Designing a minibinder against a PemK/MazF family toxin

A phenylalanine on a strand, where several of the binder's side chains meet, is the landmark of this site. The target is a type II toxin-antitoxin system PemK/MazF family toxin from a Planctomycetota bacterium. Every structure and outcome here is a computed prediction, unverified by experiment.

Target sequence: MSFMPGDIVLISHAPYTNRLSAKARPCLVISGFQFNENGPDLFLAPISSVIRYGDTKQVVIESSDASFADTGLRVRSAIKCGAIFAYSKSQVCRKLGLVQSQILEQVTNKVIDILTTD

Starting binder, 71 residues: MKKIILTKEQKEALADLLEKWEEKGKIIFHKNYTYAQKAEAAAYMFPNGPEGDEKPAEKFINKAVELKKKQ

Structure prediction before any mutation:
């Protein structure tokens, strides 16, 4: 299974939770194609339906967006740019969908800003 | 496709920055990632990588070096 930046994937063992969970969770692939092809890992950002007013470390995916159907998400969701993680490609459950390049660009810029501004 | 060739300064700046973020809980690596692996990962962490017209990775590399010089 090959992965592209902008893909939404489902994983079962999210390291950003402290609980055992049978539920697969959506994540955005933010790592570039060469990283994804050449090694065993992806860099992922969590996706959640919990959206906090005024949170500057998230990018919202609006259910009214014309490209929402391509994401495979069921409800309005946020990409959590403040905590990213390495994850084994072999442990990805499946691809769910993808975001359009505009959303990926927003996420990329926000992750860079968070990292470089302390 | 070619890999970006990172200078020693660029590798150190990237690895240092990612280790600071890891300490703050903003990135989670597997336990076996080395300092050198973090630097390499950072060069390709973003969609365009070190190639293409829009280069978030190049911007990130340049910012990391700039921040290290201020230390």
């Amino acid at each position: 299974m090959s992965f592209m930046p902008g893909d939404i994937v489902l994983i079962s063992h999210a390291p950003y939770t402290n609980r055992l969970s049978a539920k697969a969770r959506p994540c955005l692939v933010i790592s570039g194609f060469q990283f994804n092809e050449n090694g065993p890992d992806l860099f992922l950002a969590p996706i959640s339906s919990v959206i906090r007013y005024g949170d500057t470390k998230q990018v919202v995916i609006e259910s009214s967006d014309a490209s929402f159907a391509d994401t495979g998400l069921r409800v309005r969701s946020a990409i959590k740019c403040g905590a990213i993680f390495a994850y084994s490609k072999s442990q990805v459950c499946r691809k769910l969908g993808l975001v359009q390049s505009q959303i990926l660009e927003q996420v990329t810029n926000k992750v860079i800003d968070i990292l470089t501004t302390d | 496709m070619k890999k970006i060739i990172l200078t020693k300064e660029q590798k150190e700046a990237l690895a240092d920055l990612l280790e600071k973020w890891e300490e703050k809980g903003k990135i989670i690596f597997h336990k076996n990632y080395t300092y050198a692996q973090k630097a390499e990962a950072a060069a390709y962490m973003f969609p365009n990588g070190p190639e293409g017209d829009e280069k978030p990775a190049e911007k990130f590399i340049n910012k990391a070096v700039e921040l290290k010089k201020k230390q």

That phenylalanine is target F43, touched by binder I27, F29, A41 and M45. Nearby, a binder loop pairs backbones with target I84 and A86, while binder F46 and F60 lie against the target helix spanning L104 to T116. The starting design is our first running best.

Step 1. Problem: Is the L17F, K24H variant predicted to bind less well than the running best? Solution: Yes, less well. In the binder's first helix, L17 only grazes target L115 and T116, and K24 grazes D118. The variant cannot be placed reliably, so contacts offer no explanation, and we drop it.

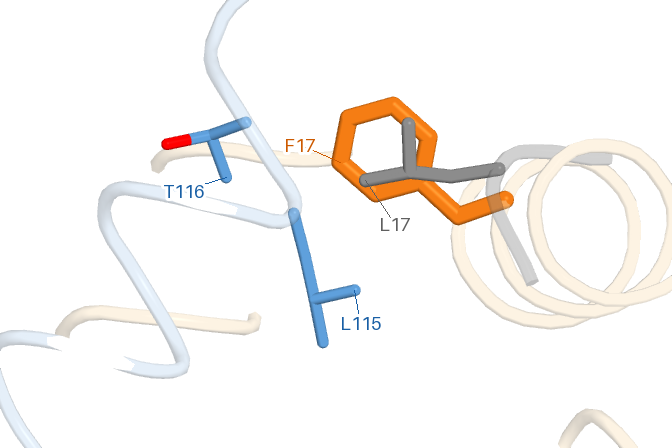
L17F beside target L115 and T116, with the old side chain gray, the new one orange and target residues blue. These views use one predicted model apiece and draw its polar contacts as dashes; the description keeps to bonds found in a majority of the models.

Step 2. Problem: Does L67H gain or lose predicted affinity? Solution: Neither; it is about unchanged. Leucine in the binder's third helix rests on target T116, and histidine does the same. This contact apparently tolerates a more polar side chain, but the running best keeps L67.

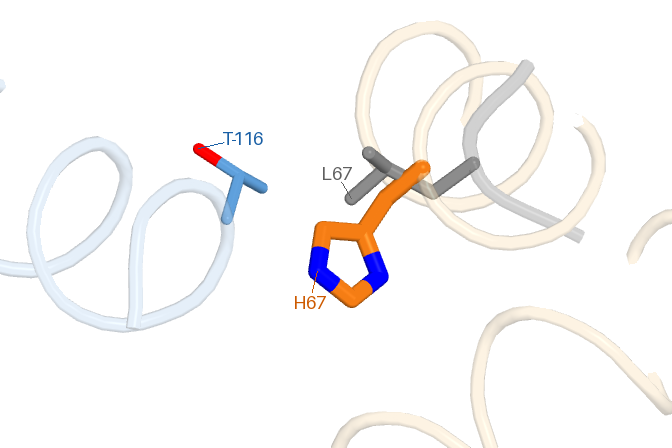
L67H beside target T116.

Step 3. Problem: What happens to modelled binding with Y44L and M45K? Solution: It gets much weaker. In the binder's second helix, Y44 lies against target Q34 and F35 and forms a backbone hydrogen bond with G32, while M45 touches F43. The variant has no dependable pose. Losing a ring and putting a charge beside F43 could both be costly, and we keep neither mutation.

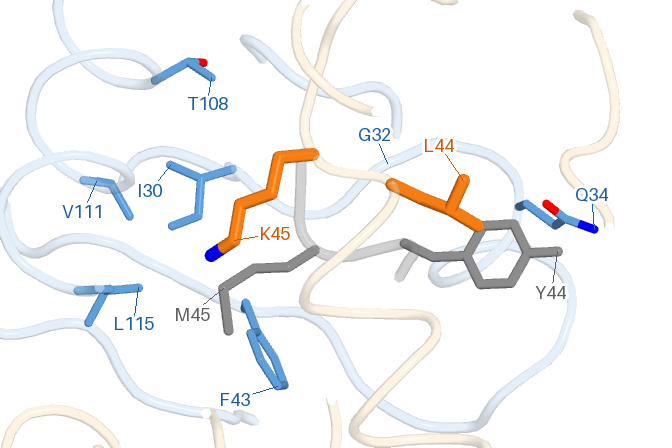
Y44L and M45K near target G32, Q34 and F43.

Step 4. Problem: Does W21Q help or harm predicted binding? Solution: It helps greatly. Tryptophan in the binder's first helix simply leans on target L115. Glutamine keeps that contact and hydrogen-bonds to the backbone of L115 and T117, while binder K26 gains a bond to the T117 backbone. Where a helix ends, backbone groups lack partners, which probably suits a flexible polar side chain. This becomes the running best.

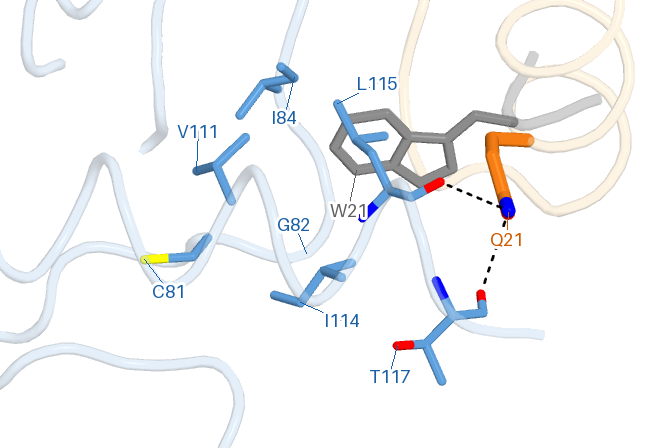
W21Q near target I114, L115 and T117.

Step 5. Problem: Could F46V boost affinity for the target? Solution: No, it likely reduces it. From a binder loop, F46 covers target T108, V111 and I112. Valine touches T108 and I112 but loses V111, suggesting that this greasy helix face needs reach as well as hydrophobicity. F46 stays.

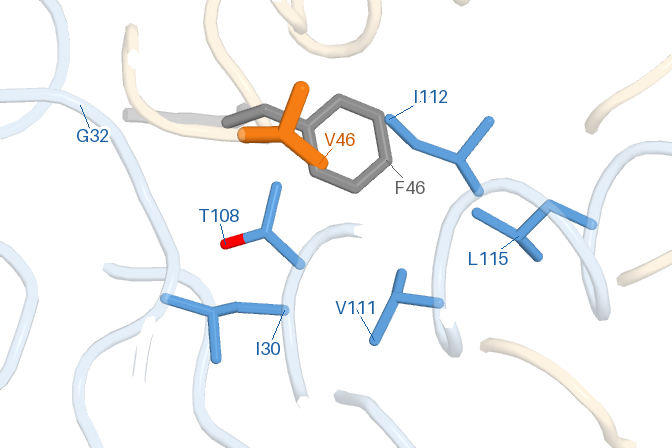
F46V against target T108, V111 and I112.

Step 6. Problem: Is the I28N, P56F variant expected to bind less well than the running best? Solution: No, it is predicted to bind better. In the binder's pairing loop, N28 keeps isoleucine's backbone bonds to target I84 and A86 and its contact with F85. In the third helix, P56 touches only target T108, whereas F56 spans E105, T108 and I112. Binder Y33 also gains target A86, and binder K59 bonds to target N109. The broader ring is a plausible cause, though neither mutation is tested alone. Both carry forward.

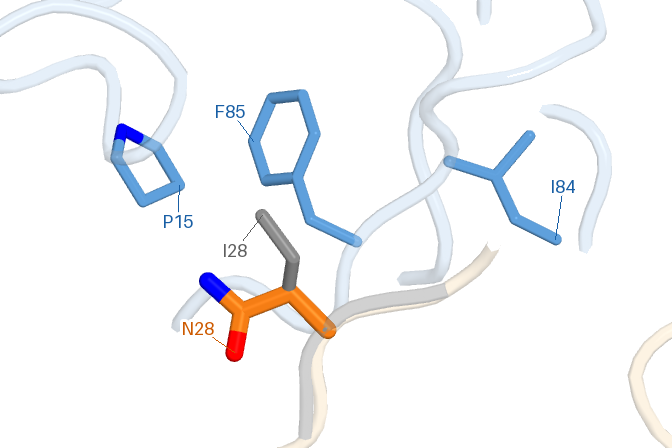
I28N near target P15, I84 and F85.

Step 7. Problem: Do H30P, P47K and F56A together gain or lose predicted affinity? Solution: They lose a great deal. Proline at binder loop position 30 cannot make histidine's hydrogen bond to target D41. K47 trades proline's packing on target P5, L104 and T108 for a backbone bond with F33, and A56 scarcely reaches T108 and I112. Stripping the target helix of two partners probably outweighs the few contacts gained elsewhere. The running best stands.

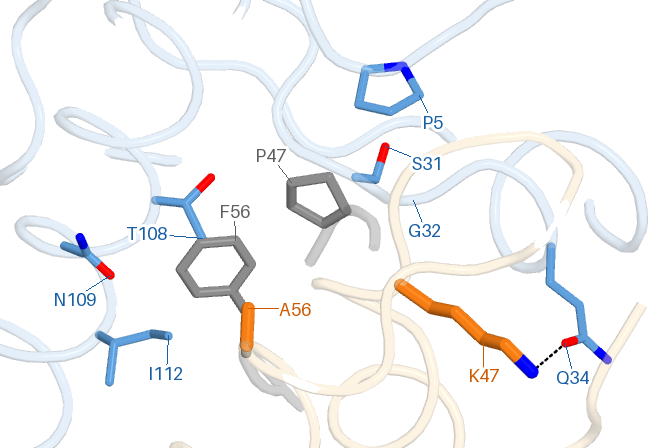
P47K and F56A near target P5, T108 and I112.

Step 8. Problem: What happens to modelled binding if we go with Q21L and F29Y? Solution: It weakens sharply. Binder L21 still touches target L115, but its side chain cannot hydrogen-bond to the backbone there. Binder Y29 meets target F43 as phenylalanine does. Binder K26 also loses its backbone bond with target I84 and its hold on I114. The missing bonds may explain the drop, though the added hydroxyl could contribute. We discard both mutations.

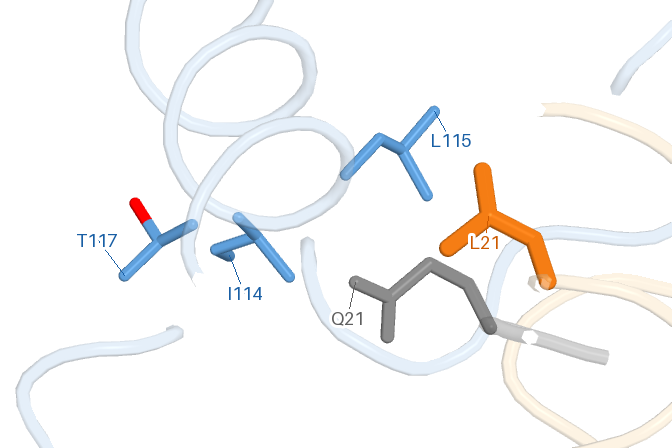
Q21L near target I114, L115 and T117.

Step 9. Problem: Do F56M and K63E help or harm predicted binding? Solution: They harm it. In the binder's third helix, M56 keeps target T108 and I112 but exchanges E105 for N109. E63 adds a hydrogen bond to the contact lysine makes with target T116, and binder H30 gains one to the backbone of target A86. These bonds apparently do not make up for what is lost, so the running best is unchanged.

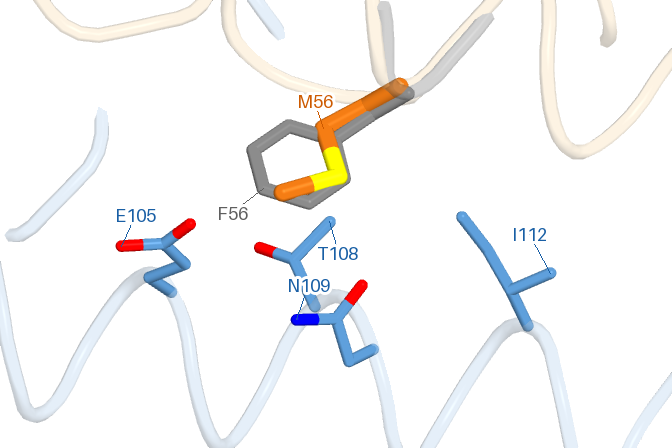
F56M near target E105, T108, N109 and I112.

Step 10. Problem: Could H30S with N48R boost affinity? Solution: No, binding likely stays level. In the binder's loops, S30 gives up histidine's bond to target D41 and hardly touches A86, while R48, replacing an asparagine with no steady contact, only brushes Q34. Binder F46 also loses target V111. The histidine bond may be dispensable, unless arginine masks its loss. Neither mutation is kept.

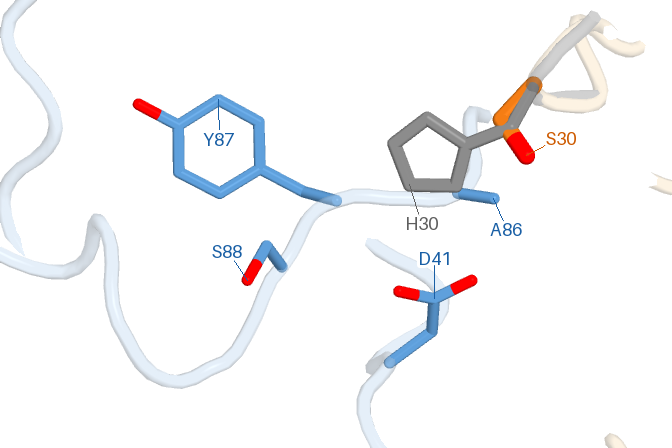
H30S near target D41 and A86.

Step 11. Problem: Is the M1N, F56Q variant predicted to bind less well than the running best? Solution: Yes, less well. At the binder's tip, M1 rests on target Q34, which asparagine hardly reaches. Q56 keeps target T108 but loses E105 and I112. Both polar replacements shrink the packing, a likely cost, and we set them aside.

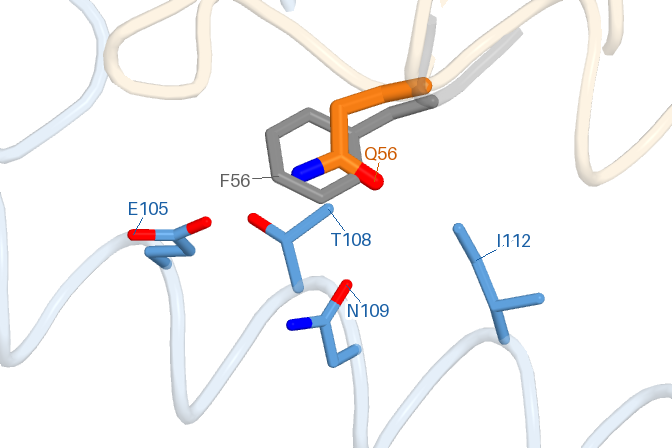
F56Q near target E105, T108 and I112.

Step 12. Problem: Does F56M alone gain or lose predicted affinity? Solution: It loses affinity. Binder M56 again touches target T108, N109 and I112 instead of E105, T108 and I112, so this mutation could suffice to explain step 9. A flat, rigid ring seems to fit this helix face better than a flexible hydrophobic chain. F56 stays.

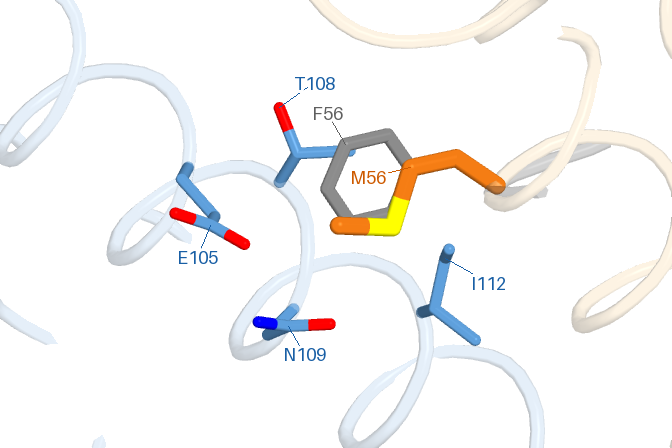
F56M alone, beside target E105, T108, N109 and I112.

Step 13. Problem: What happens to modelled binding with A42G, P47Q and N48R? Solution: It improves. Position 42, in the binder's second helix, has no steady target contact before or after. In the following loop, Q47 only skims the target, and R48 takes over proline's place against target P5, L104 and T108. It also hydrogen-bonds to T108 and the I30 backbone, arginine offering both a long stem and a polar tip. Since R48 only brushes the target in step 10, it probably needs a neighboring change to reach this spot. All three enter the running best.

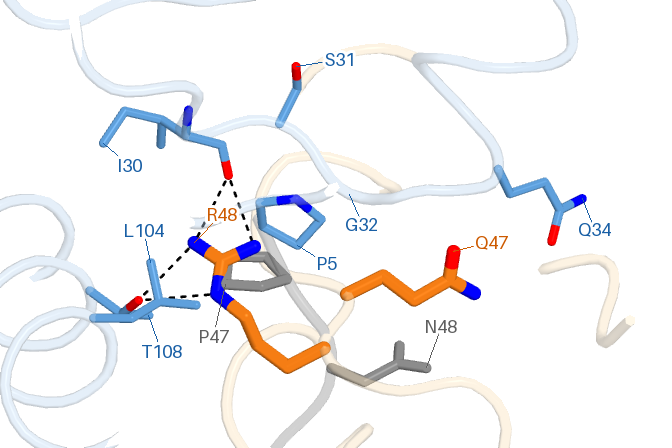
P47Q and N48R near target P5, I30, L104 and T108.

Step 14. Problem: Do M45S and R48S help or harm predicted binding? Solution: They harm it badly. Binder M45 now nestles against target I30, F43 and I84, whereas serine retains only the backbone bond with G32. Binder S48 loses all of arginine's steady contacts. Serine seems too short for either place, though we cannot divide the cost between them. Both are dropped.

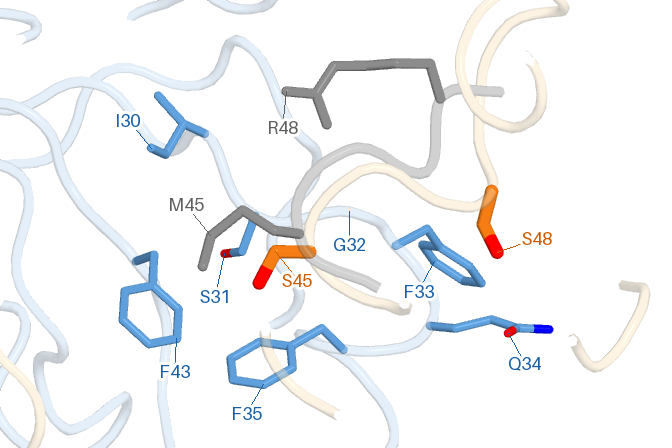
M45S and R48S near target I30, G32 and F43.

Step 15. Problem: Could K2R, F29L and A41G boost affinity? Solution: No, they likely reduce it greatly. Binder R2 loses lysine's faint touch on target Q34. Binder L29 no longer holds target F43, and binder G41, lacking alanine's methyl, scarcely meets F35 or F43. The pose shifts, with binder I27 leaving F43 and K26 leaving I84 and I114. Thinner packing around F43 plausibly unseats the binder. We keep the running best.

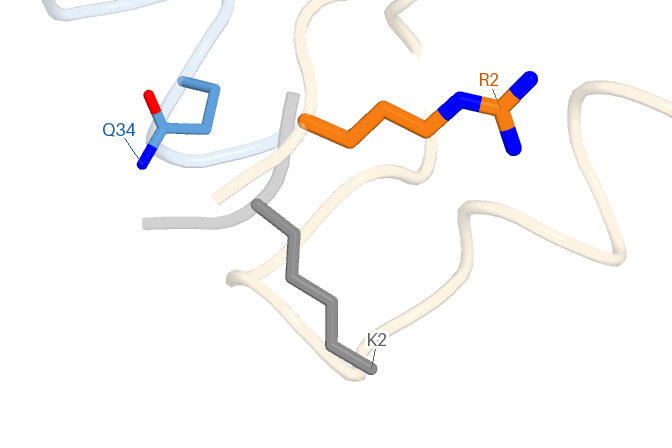
K2R near target Q34.

Step 16. Problem: Is the Q21K, K26I variant expected to bind less well than the running best? Solution: No, about as well. Binder K21 loses glutamine's bond to the target L115 backbone, keeps the one to T117 and forms a salt bridge with D118, as binder K20 and K24 lose theirs. Binder I26 keeps the backbone pairing with target I84 and trades lysine's bonds to I114 and T117 for packing on G82. The exchanges seem to cancel, and neither mutation is adopted.

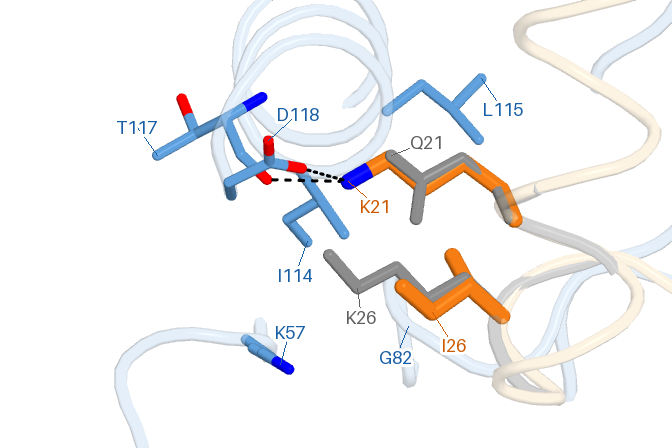
Q21K and K26I near target G82, I114, T117 and D118.

The best design overall comes from step 13. It carries W21Q, I28N, A42G, P47Q, N48R and P56F, and is predicted to bind far better than the start, with a confidently modelled interface.

Final binder: MKKIILTKEQKEALADLLEKQEEKGKINFHKNYTYAQKAEAGAYMFQRGPEGDEKFAEKFINKAVELKKKQ

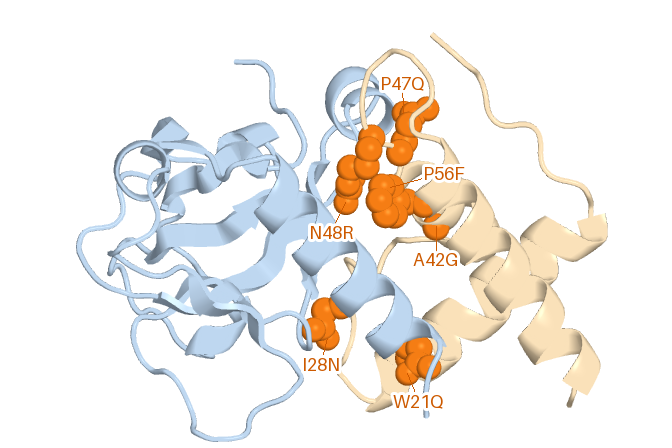
The final complex, with the target pale blue, the binder pale orange and side chains that differ from the start as orange spheres.

What does this target want? The predictions favor hydrophobic packing around target F43 and F35, supplied by binder I27, F29, A41, Y44 and M45, beside backbone pairing from binder positions 26 and 28 to target I84 and A86. Along the target helix at T108, V111 and I112, they favor aromatic rings at binder positions 46 and 56. At that helix's end, they favor a long hydrogen-bond donor at binder position 21, with lysines nearby for target D118. Binder R48 suits the spot between target P5, L104 and T108 when accompanied by G42 and Q47.

Binder positions 30 and 67 appear more forgiving. The predictions argue against shrinking the side chains around target F43, placing a charge at binder position 45, removing the rings at 46 or 56, or putting a bulky or purely hydrophobic residue at 21, though several of these lessons rest on mutations made together.